The target is ribosomal RNA small subunit methyltransferase A from Gammaproteobacteria.

Target sequence: MKRRPRLGQHFLTDASVIQQIISTAAPGAGEHFVEIGPGRGALTGPLLSRGAVVHAVEIDPALAQELRERFPHERLSVHLADALEFDYSALEGIGVPDARLRLIGNLPYYLSTPLLFRLLQSAAGFRDMTVMLQREVAERLCASPGSGRYGRLSVTAAARCHAEPCFSVAPRAFEPRPRVHSMVVRLTPNSRYRIRRPDAFDRVVRQAFSQRRKTIANALRGLANKEQITAAGIDPTQRPEQIPVKAYLRLSEHLD

Starting minibinder: MFYEEYQLLSEKEQEQLEEIFEAYNKLGSKALDKVEKRLSKMIKKQKNPKAKSFLEKVKDLFF

The two are predicted to dock like this:
Amino acid sequence: MKRRPRLGQHFLTDASVIQQIISTAAPGAGEHFVEIGPGRGALTGPLLSRGAVVHAVEIDPALAQELRERFPHERLSVHLADALEFDYSALEGIGVPDARLRLIGNLPYYLSTPLLFRLLQSAAGFRDMTVMLQREVAERLCASPGSGRYGRLSVTAAARCHAEPCFSVAPRAFEPRPRVHSMVVRLTPNSRYRIRRPDAFDRVVRQAFSQRRKTIANALRGLANKEQITAAGIDPTQRPEQIPVKAYLRLSEHLD
Amino acid sequence: MFYEEYQLLSEKEQEQLEEIFEAYNKLGSKALDKVEKRLSKMIKKQKNPKAKSFLEKVKDLFF
């Protein structure tokens, strides 16, 4: 019979949902888009129709070839590549006189979180990013301190971007149908926070949320002591989900 | 890496990994240590060195 989808691939088939995603991204003529996971081109075609220059990143050789054959368009470049390893900075400045790249993607479910971490590392190179995710991943991405969803992804994203949930997408909009609802999220990079020590920041956040049931002092044992935690303005008895982004950033600056 | 290396897993192993991904995406962060343990157990049982290396990369990407 039919093979199961690989790596959480679900292709958009609902024309009204496709139009809503495109309207949300609001592509302008001549704007450069990186499209992650173009699949069979459900978003690719409408982007090109709006006059965008599209850099499609596709890991599947058969889909990449199909996309090139279906859209033999001078404004489409298809990059056969793994989105987790793709060098997005290589596209900066190519044919873009005064605007940063934009990003759009129907992210594969299985890889969405590592892809988000990868994209957030490159966030400053993008004007905005419009991504479709499983609803639960989107909620985690957009979560605030004190919420049950607030975690490593929340802190990592909020340090670099404003994350706005846009709308939900029902399973019937896809083939094959996923088991859960999806959500379209817009990420807009901002410079509200300065990340002076990015490696230290990432280590603190990763370790804190791997042991979230503990106090922050216990969760960070071996990485930060109580004096460093207190110097960052953090009550050592708080849990990781109670600590705002700014405090994690300050703590990273106090590590040795 | 996922496209070709994923194919090194048997169908049953692919299903197990997919269940781990679904749990990872669905659960609040309190349950992530249990999900990580499930993946670590899968790595420990794996006898194909290339497949084992792939699963270790997956663990590093997610945890």

Every structure and effect described here is a computed prediction rather than a measurement.

## Variant 1: F62I

Phe62, in the binder's fourth helix, rests against target Pro114. Replacing it with isoleucine gives a large predicted loss against the starting design, which remains the baseline. Ile62 still meets Pro114, and binder Glu22 gains packing with target Arg179. A flat aromatic face probably covers the proline ring better than a branched side chain.

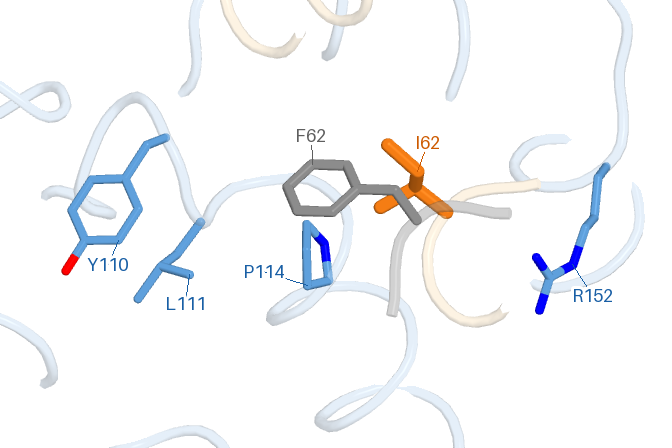
F62I, with the old side chain in gray, the new one in orange, and target Tyr110, Leu111, Pro114 and Arg152 in blue. Only one of the repeated predictions is pictured each time, with dashes for its possible hydrogen bonds; the description keeps to bonds found in a majority of the models.

## Variant 2: N25S

Binder Asn25, in helix 2, hydrogen-bonds to target Gln134 and the Tyr109 backbone, lies against Gln134 and Val137, and bonds to Arg140 through its own backbone. With serine the predicted loss is large. The binder can no longer be placed reliably, perhaps because a short hydroxyl cannot span the partners that the amide connects.

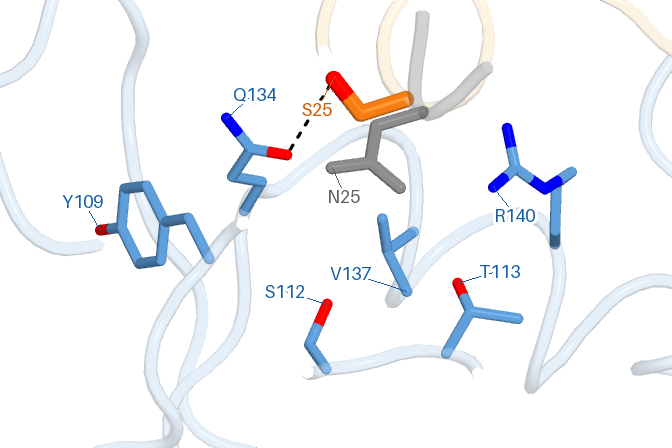
N25S among target Tyr109, Gln134, Val137 and Arg140.

## Variant 3: L27F

Leu27, in the loop after binder helix 2, makes a backbone hydrogen bond to target Arg140. Phenylalanine brings a predicted loss. Phe27 only grazes Arg140, binder Ser29 loses its bond to target Arg212, and binder Phe62 leaves target Pro114. Although binder Phe21 and Asn25 find new partners, the bulky ring seems to shift the interface unfavorably.

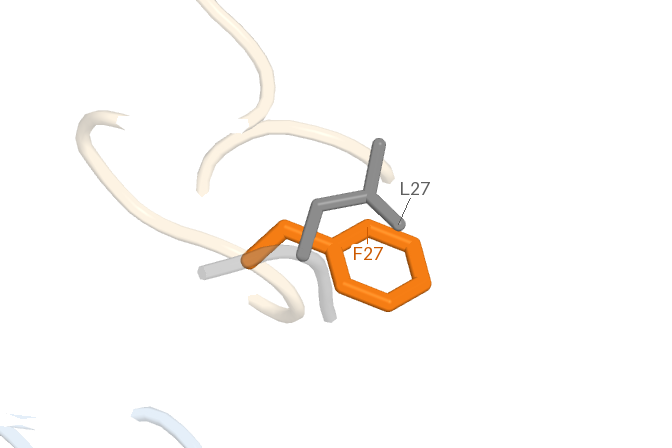
L27F, with no target residue near enough to be drawn.

## Variant 4: Y3L+Y24H

Tyr3, in binder helix 1, lies against target Ile59, Asp60 and Pro61, while Tyr24, in helix 2, touches target Thr113. The pair produces a predicted loss. Leu3 contacts target Leu7 and Ile59, and His24 keeps Thr113 while adding a backbone bond to target Arg140. This variant alone cannot show which replacement is responsible.

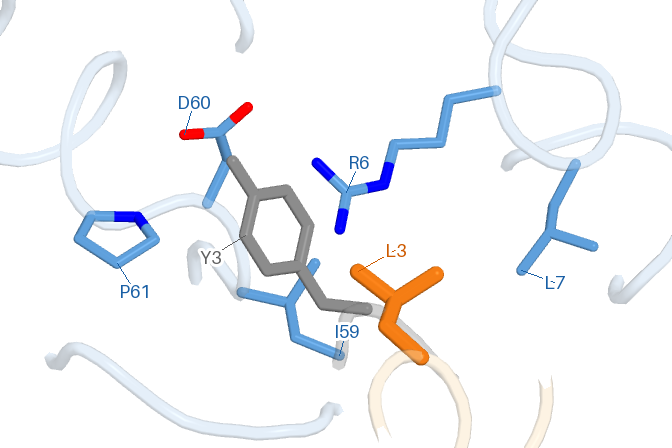
Y3L beside target Arg6, Leu7, Ile59, Asp60 and Pro61.

## Variant 5: Y3R+F62I

Arginine replaces binder Tyr3 at the target's Ile59 to Pro61 loop, and isoleucine replaces binder Phe62 at target Pro114. A large predicted loss follows, with no dependable binding arrangement. Since F62I is already very costly alone, the effect of Arg3 is unclear.

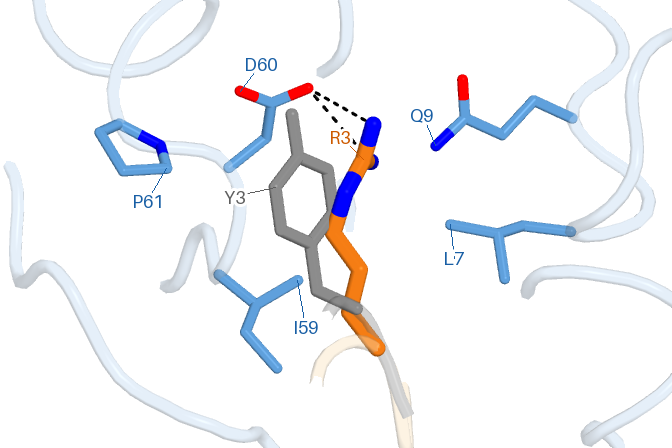
Y3R near target Leu7, Gln9, Ile59, Asp60 and Pro61.

## Variant 6: E18S

Glu18, in binder helix 2, leans on target Tyr110. Shortening it to serine leads to a predicted loss. Ser18 still touches Tyr110, so the contacts offer no clear explanation, though glutamate's reach and charge may suit the target's basic N-terminal segment nearby.

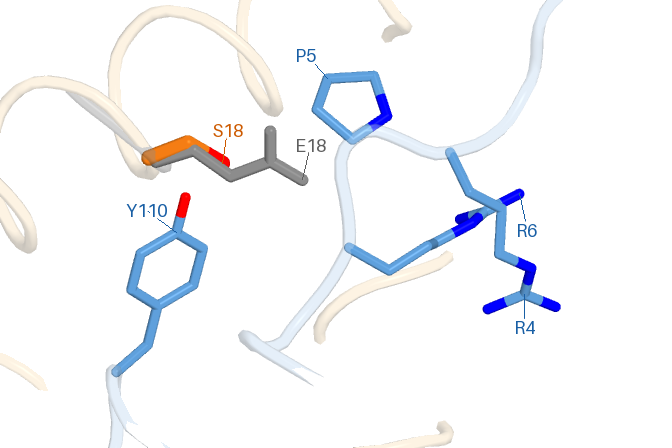
E18S with target Arg4, Pro5, Arg6 and Tyr110.

## Variant 7: Y24H

Binder Tyr24, which covers target Thr113, now becomes histidine with no accompanying replacement. The result is a predicted loss. His24 retains the contact, but its smaller, more polar ring likely covers the threonine less well.

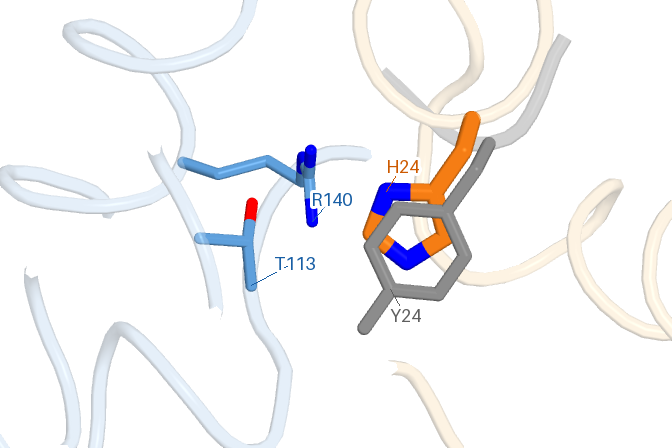
Y24H next to target Thr113 and Arg140.

## Variant 8: Y3L

Binder Tyr3, against target Ile59, Asp60 and Pro61, becomes leucine on its own. This yields a predicted gain, and Y3L enters the baseline. Leu3 sits against target Arg6 and Ile59, where a compact aliphatic group may fit better than a phenol ring. The loss in variant 4 thus appears to come from Y24H.

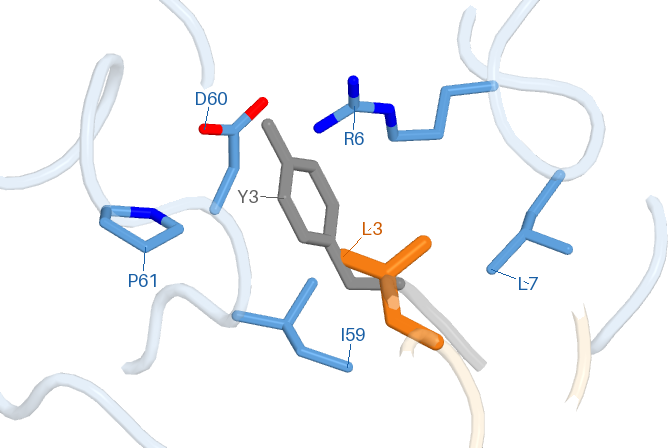
Y3L with target Arg6, Leu7, Ile59, Asp60 and Pro61.

## Variant 9: Y6F

In the new baseline, Tyr6 of binder helix 1 touches target Leu7. Removing its hydroxyl causes a predicted loss. Phe6 keeps Leu7, while binder Met1 picks up target Ala81 and binder Phe62 loses target Leu111. The hydroxyl may suit the polar surroundings, but no specific hydrogen bond accounts for the result.

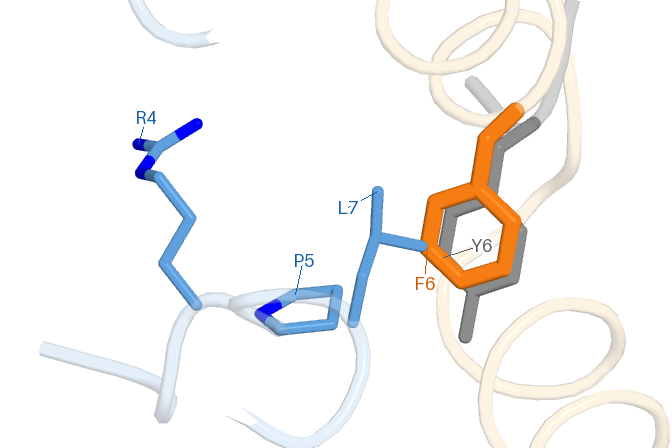
Y6F beside target Arg4, Pro5 and Leu7.

## Variant 10: E15D

Glu15, in binder helix 2, has no lasting contact with the target. Aspartate leaves the prediction essentially unchanged and is not carried forward. Asp15 does form salt bridges with target Arg4 and Arg6. The cost of shedding water and ordering flexible side chains may cancel their benefit.

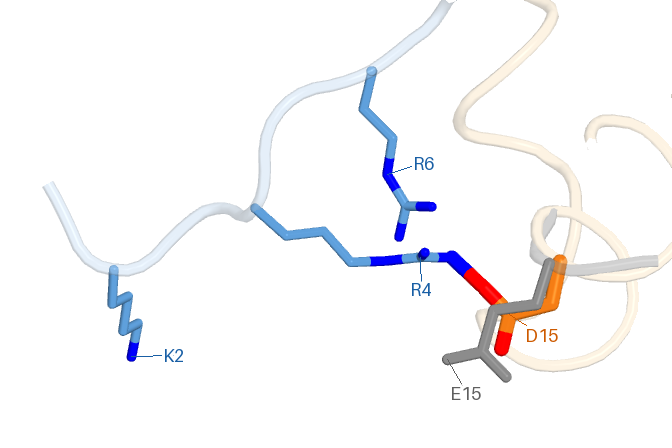
E15D near target Lys2, Arg4 and Arg6.

## Variant 11: F63P

The binder's C-terminal Phe63 hydrogen-bonds through its backbone to target Arg206. Proline here gives a large predicted loss. The binder's placement becomes uncertain. Proline restricts the backbone and lacks an amide hydrogen, so it may distort the end of helix 4, although losing the aromatic ring could also matter.

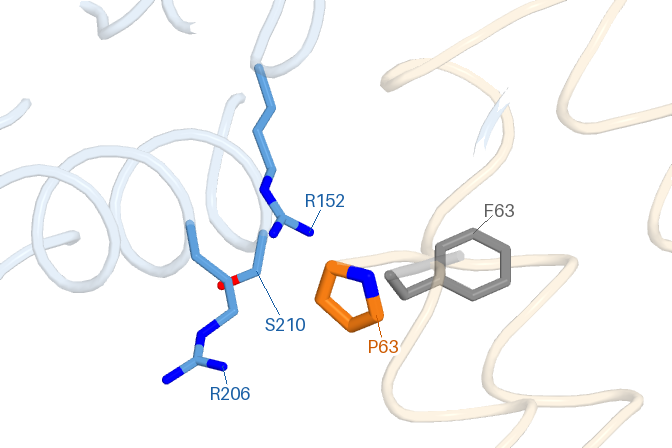
F63P with target Arg152, Arg206 and Ser210.

## Variant 12: E18K

In this baseline, binder Glu18 forms a salt bridge with target Arg4 as well as touching Tyr110. Reversing its charge brings a large predicted loss, and no reliable complex emerges. Lysine probably repels Arg4, which fits the milder loss seen earlier with neutral serine.

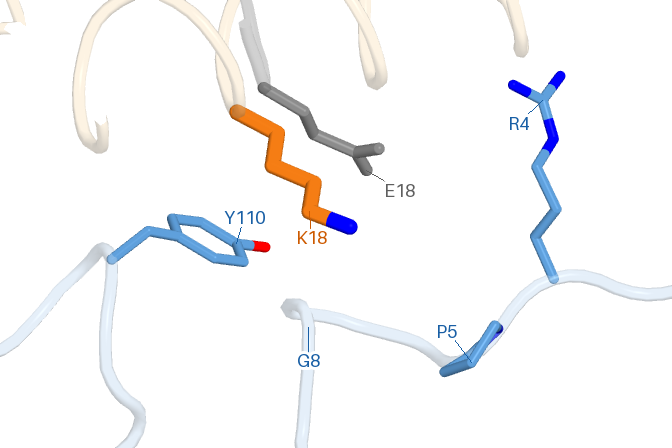
E18K beside target Arg4, Pro5, Gly8 and Tyr110.

## Variant 13: F21Y

Phe21, in binder helix 2, sits against target Tyr110, and tyrosine adds only a hydroxyl to its ring. The predicted loss is large. There is no trustworthy arrangement to inspect, but the hydroxyl may crowd a snug site or become buried without a partner.

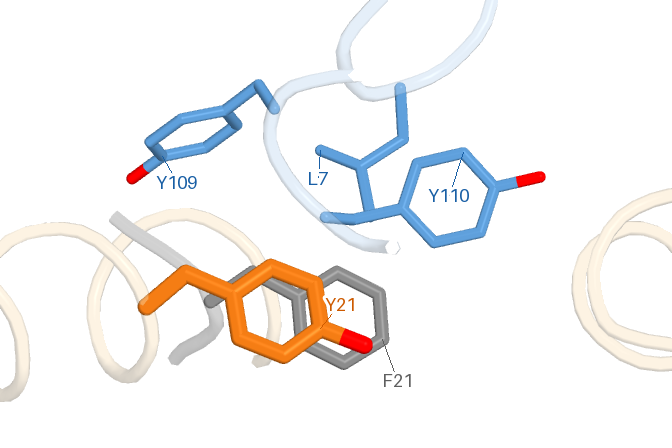
F21Y among target Leu7, Tyr109 and Tyr110.

## Variant 14: M1N

Met1, at the binder's N-terminus, only brushes target Asp82 and Glu85 in the baseline. Asparagine delivers a predicted gain, so the baseline becomes M1N+Y3L. Asn1 settles against target Ile59. A short polar side chain plausibly suits this acidic edge better than a loosely held methionine.

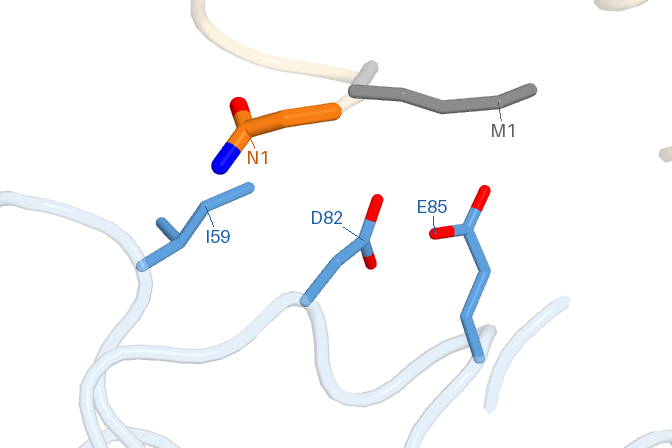
M1N near target Ile59, Asp82 and Glu85.

## Variant 15: K57R+L61W

Both positions lie in binder helix 4, where Lys57 has no persistent target partner and Leu61 touches target Pro114. Together the replacements give a predicted loss. Arg57 stays unengaged, while Trp61 spreads over target Leu84, Leu111 and Pro114, and binder Leu32 reaches target Ser210. However, binder Glu22 parts from target Tyr110, and binder Asp60 loses its salt bridge to target Arg206. The indole may displace the binder, but neither replacement is tested alone.

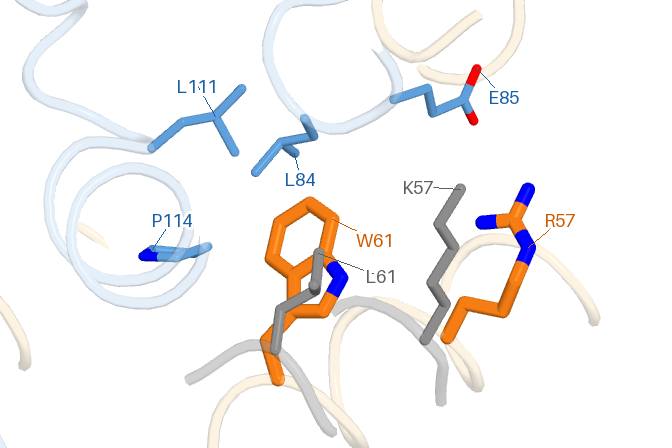
K57R+L61W with target Leu84, Glu85, Leu111 and Pro114.

## Variant 16: Y24Q

Binder Tyr24 now rests on target Thr113 and bonds through its backbone to target Arg140. Glutamine results in a large predicted loss. Gln24 hardly reaches either partner, and target Tyr110 loses binder Glu22 while gaining binder Phe62. Taken with the milder loss for histidine, this suggests that a broad aromatic ring is useful here.

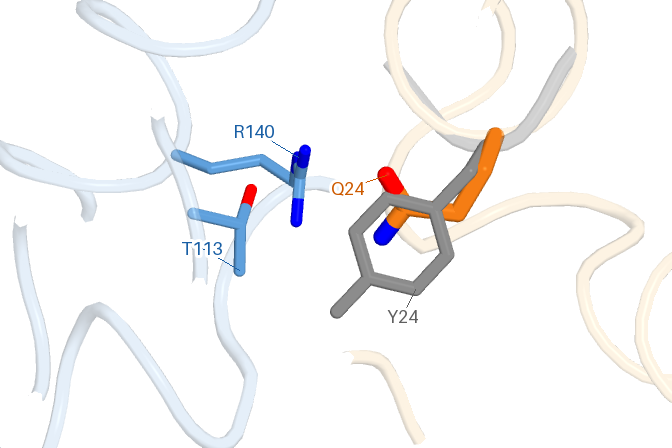
Y24Q beside target Thr113 and Arg140.

## Variant 17: K26Q+S29V

Lys26, at the end of binder helix 2, makes a backbone hydrogen bond to target Arg149. Ser29, in binder helix 3, touches and hydrogen-bonds to target Arg212. The double replacement gives a predicted gain and joins the baseline.

Gln26 keeps the backbone bond and adds contact with target Glu136. Val29 gives up the hydrogen bond to Arg212 but nestles against target Arg149, Gly151 and Arg212, with a backbone-to-backbone bond to Gly148. The backbone of binder Leu27 also bonds to Arg149. Elsewhere, binder Glu22 loses its polar links to target Tyr110 and Arg179, and binder Phe62 leaves target Leu111. Closer seating on the target's Gly148 to Gly151 loop probably outweighs these losses, though the credit cannot be divided between the replacements.

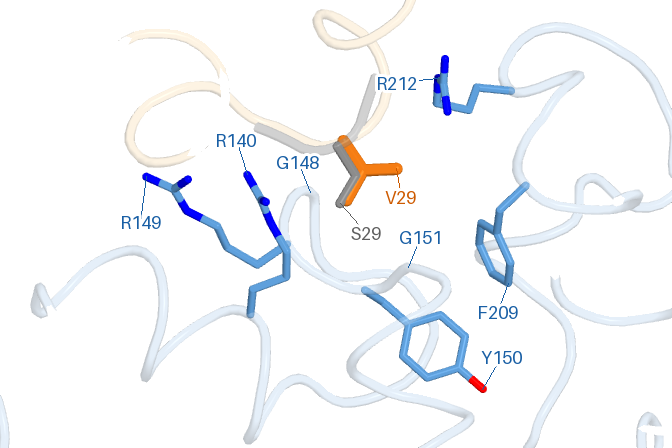
S29V among target Gly148, Arg149, Tyr150, Gly151 and Arg212.

## The resulting design

The best design overall carries M1N+Y3L+K26Q+S29V. It shows a large predicted gain over the start, and its interface is modelled with confidence.

Final sequence: NFLEEYQLLSEKEQEQLEEIFEAYNQLGVKALDKVEKRLSKMIKKQKNPKAKSFLEKVKDLFF

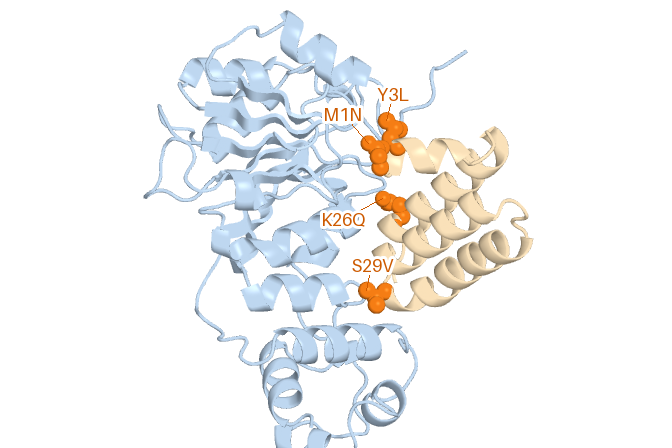
The whole final complex, with the target in pale blue, the binder in pale orange, and side chains that differ from the start as orange spheres.

## What the target wants from a binder

The predictions favor keeping the central contacts of binder helix 2. These are an acidic residue at position 18 near target Arg4, phenylalanine at 21 against target Tyr110, tyrosine at 24 over target Thr113, and asparagine at 25 linking target Gln134 to the Tyr109 backbone. On either side, they favor binder Tyr6 against target Leu7 and an aromatic ring at position 62 against target Pro114.

The predicted gains lie at the edges of the interface. Near target Ile59, the binder does better with a short polar asparagine at position 1 and an aliphatic leucine at 3. Near the target's Gly148 to Gly151 loop, binder Gln26 and Val29 are favored as a pair. The final model also matches binder Asp33 and Glu36 with target Arg212, and binder Asp60 with target Arg206, although no variant replaces these acids.

The predictions argue against a positive charge at binder position 18, a hydroxyl on the ring at 21, smaller side chains at 24, 25 or 62, phenylalanine at 27 and proline at 63. Extra contacts alone are a poor guide, since neither the new salt bridges of binder Asp15 nor the wider packing in the Trp61 variant comes with a predicted gain.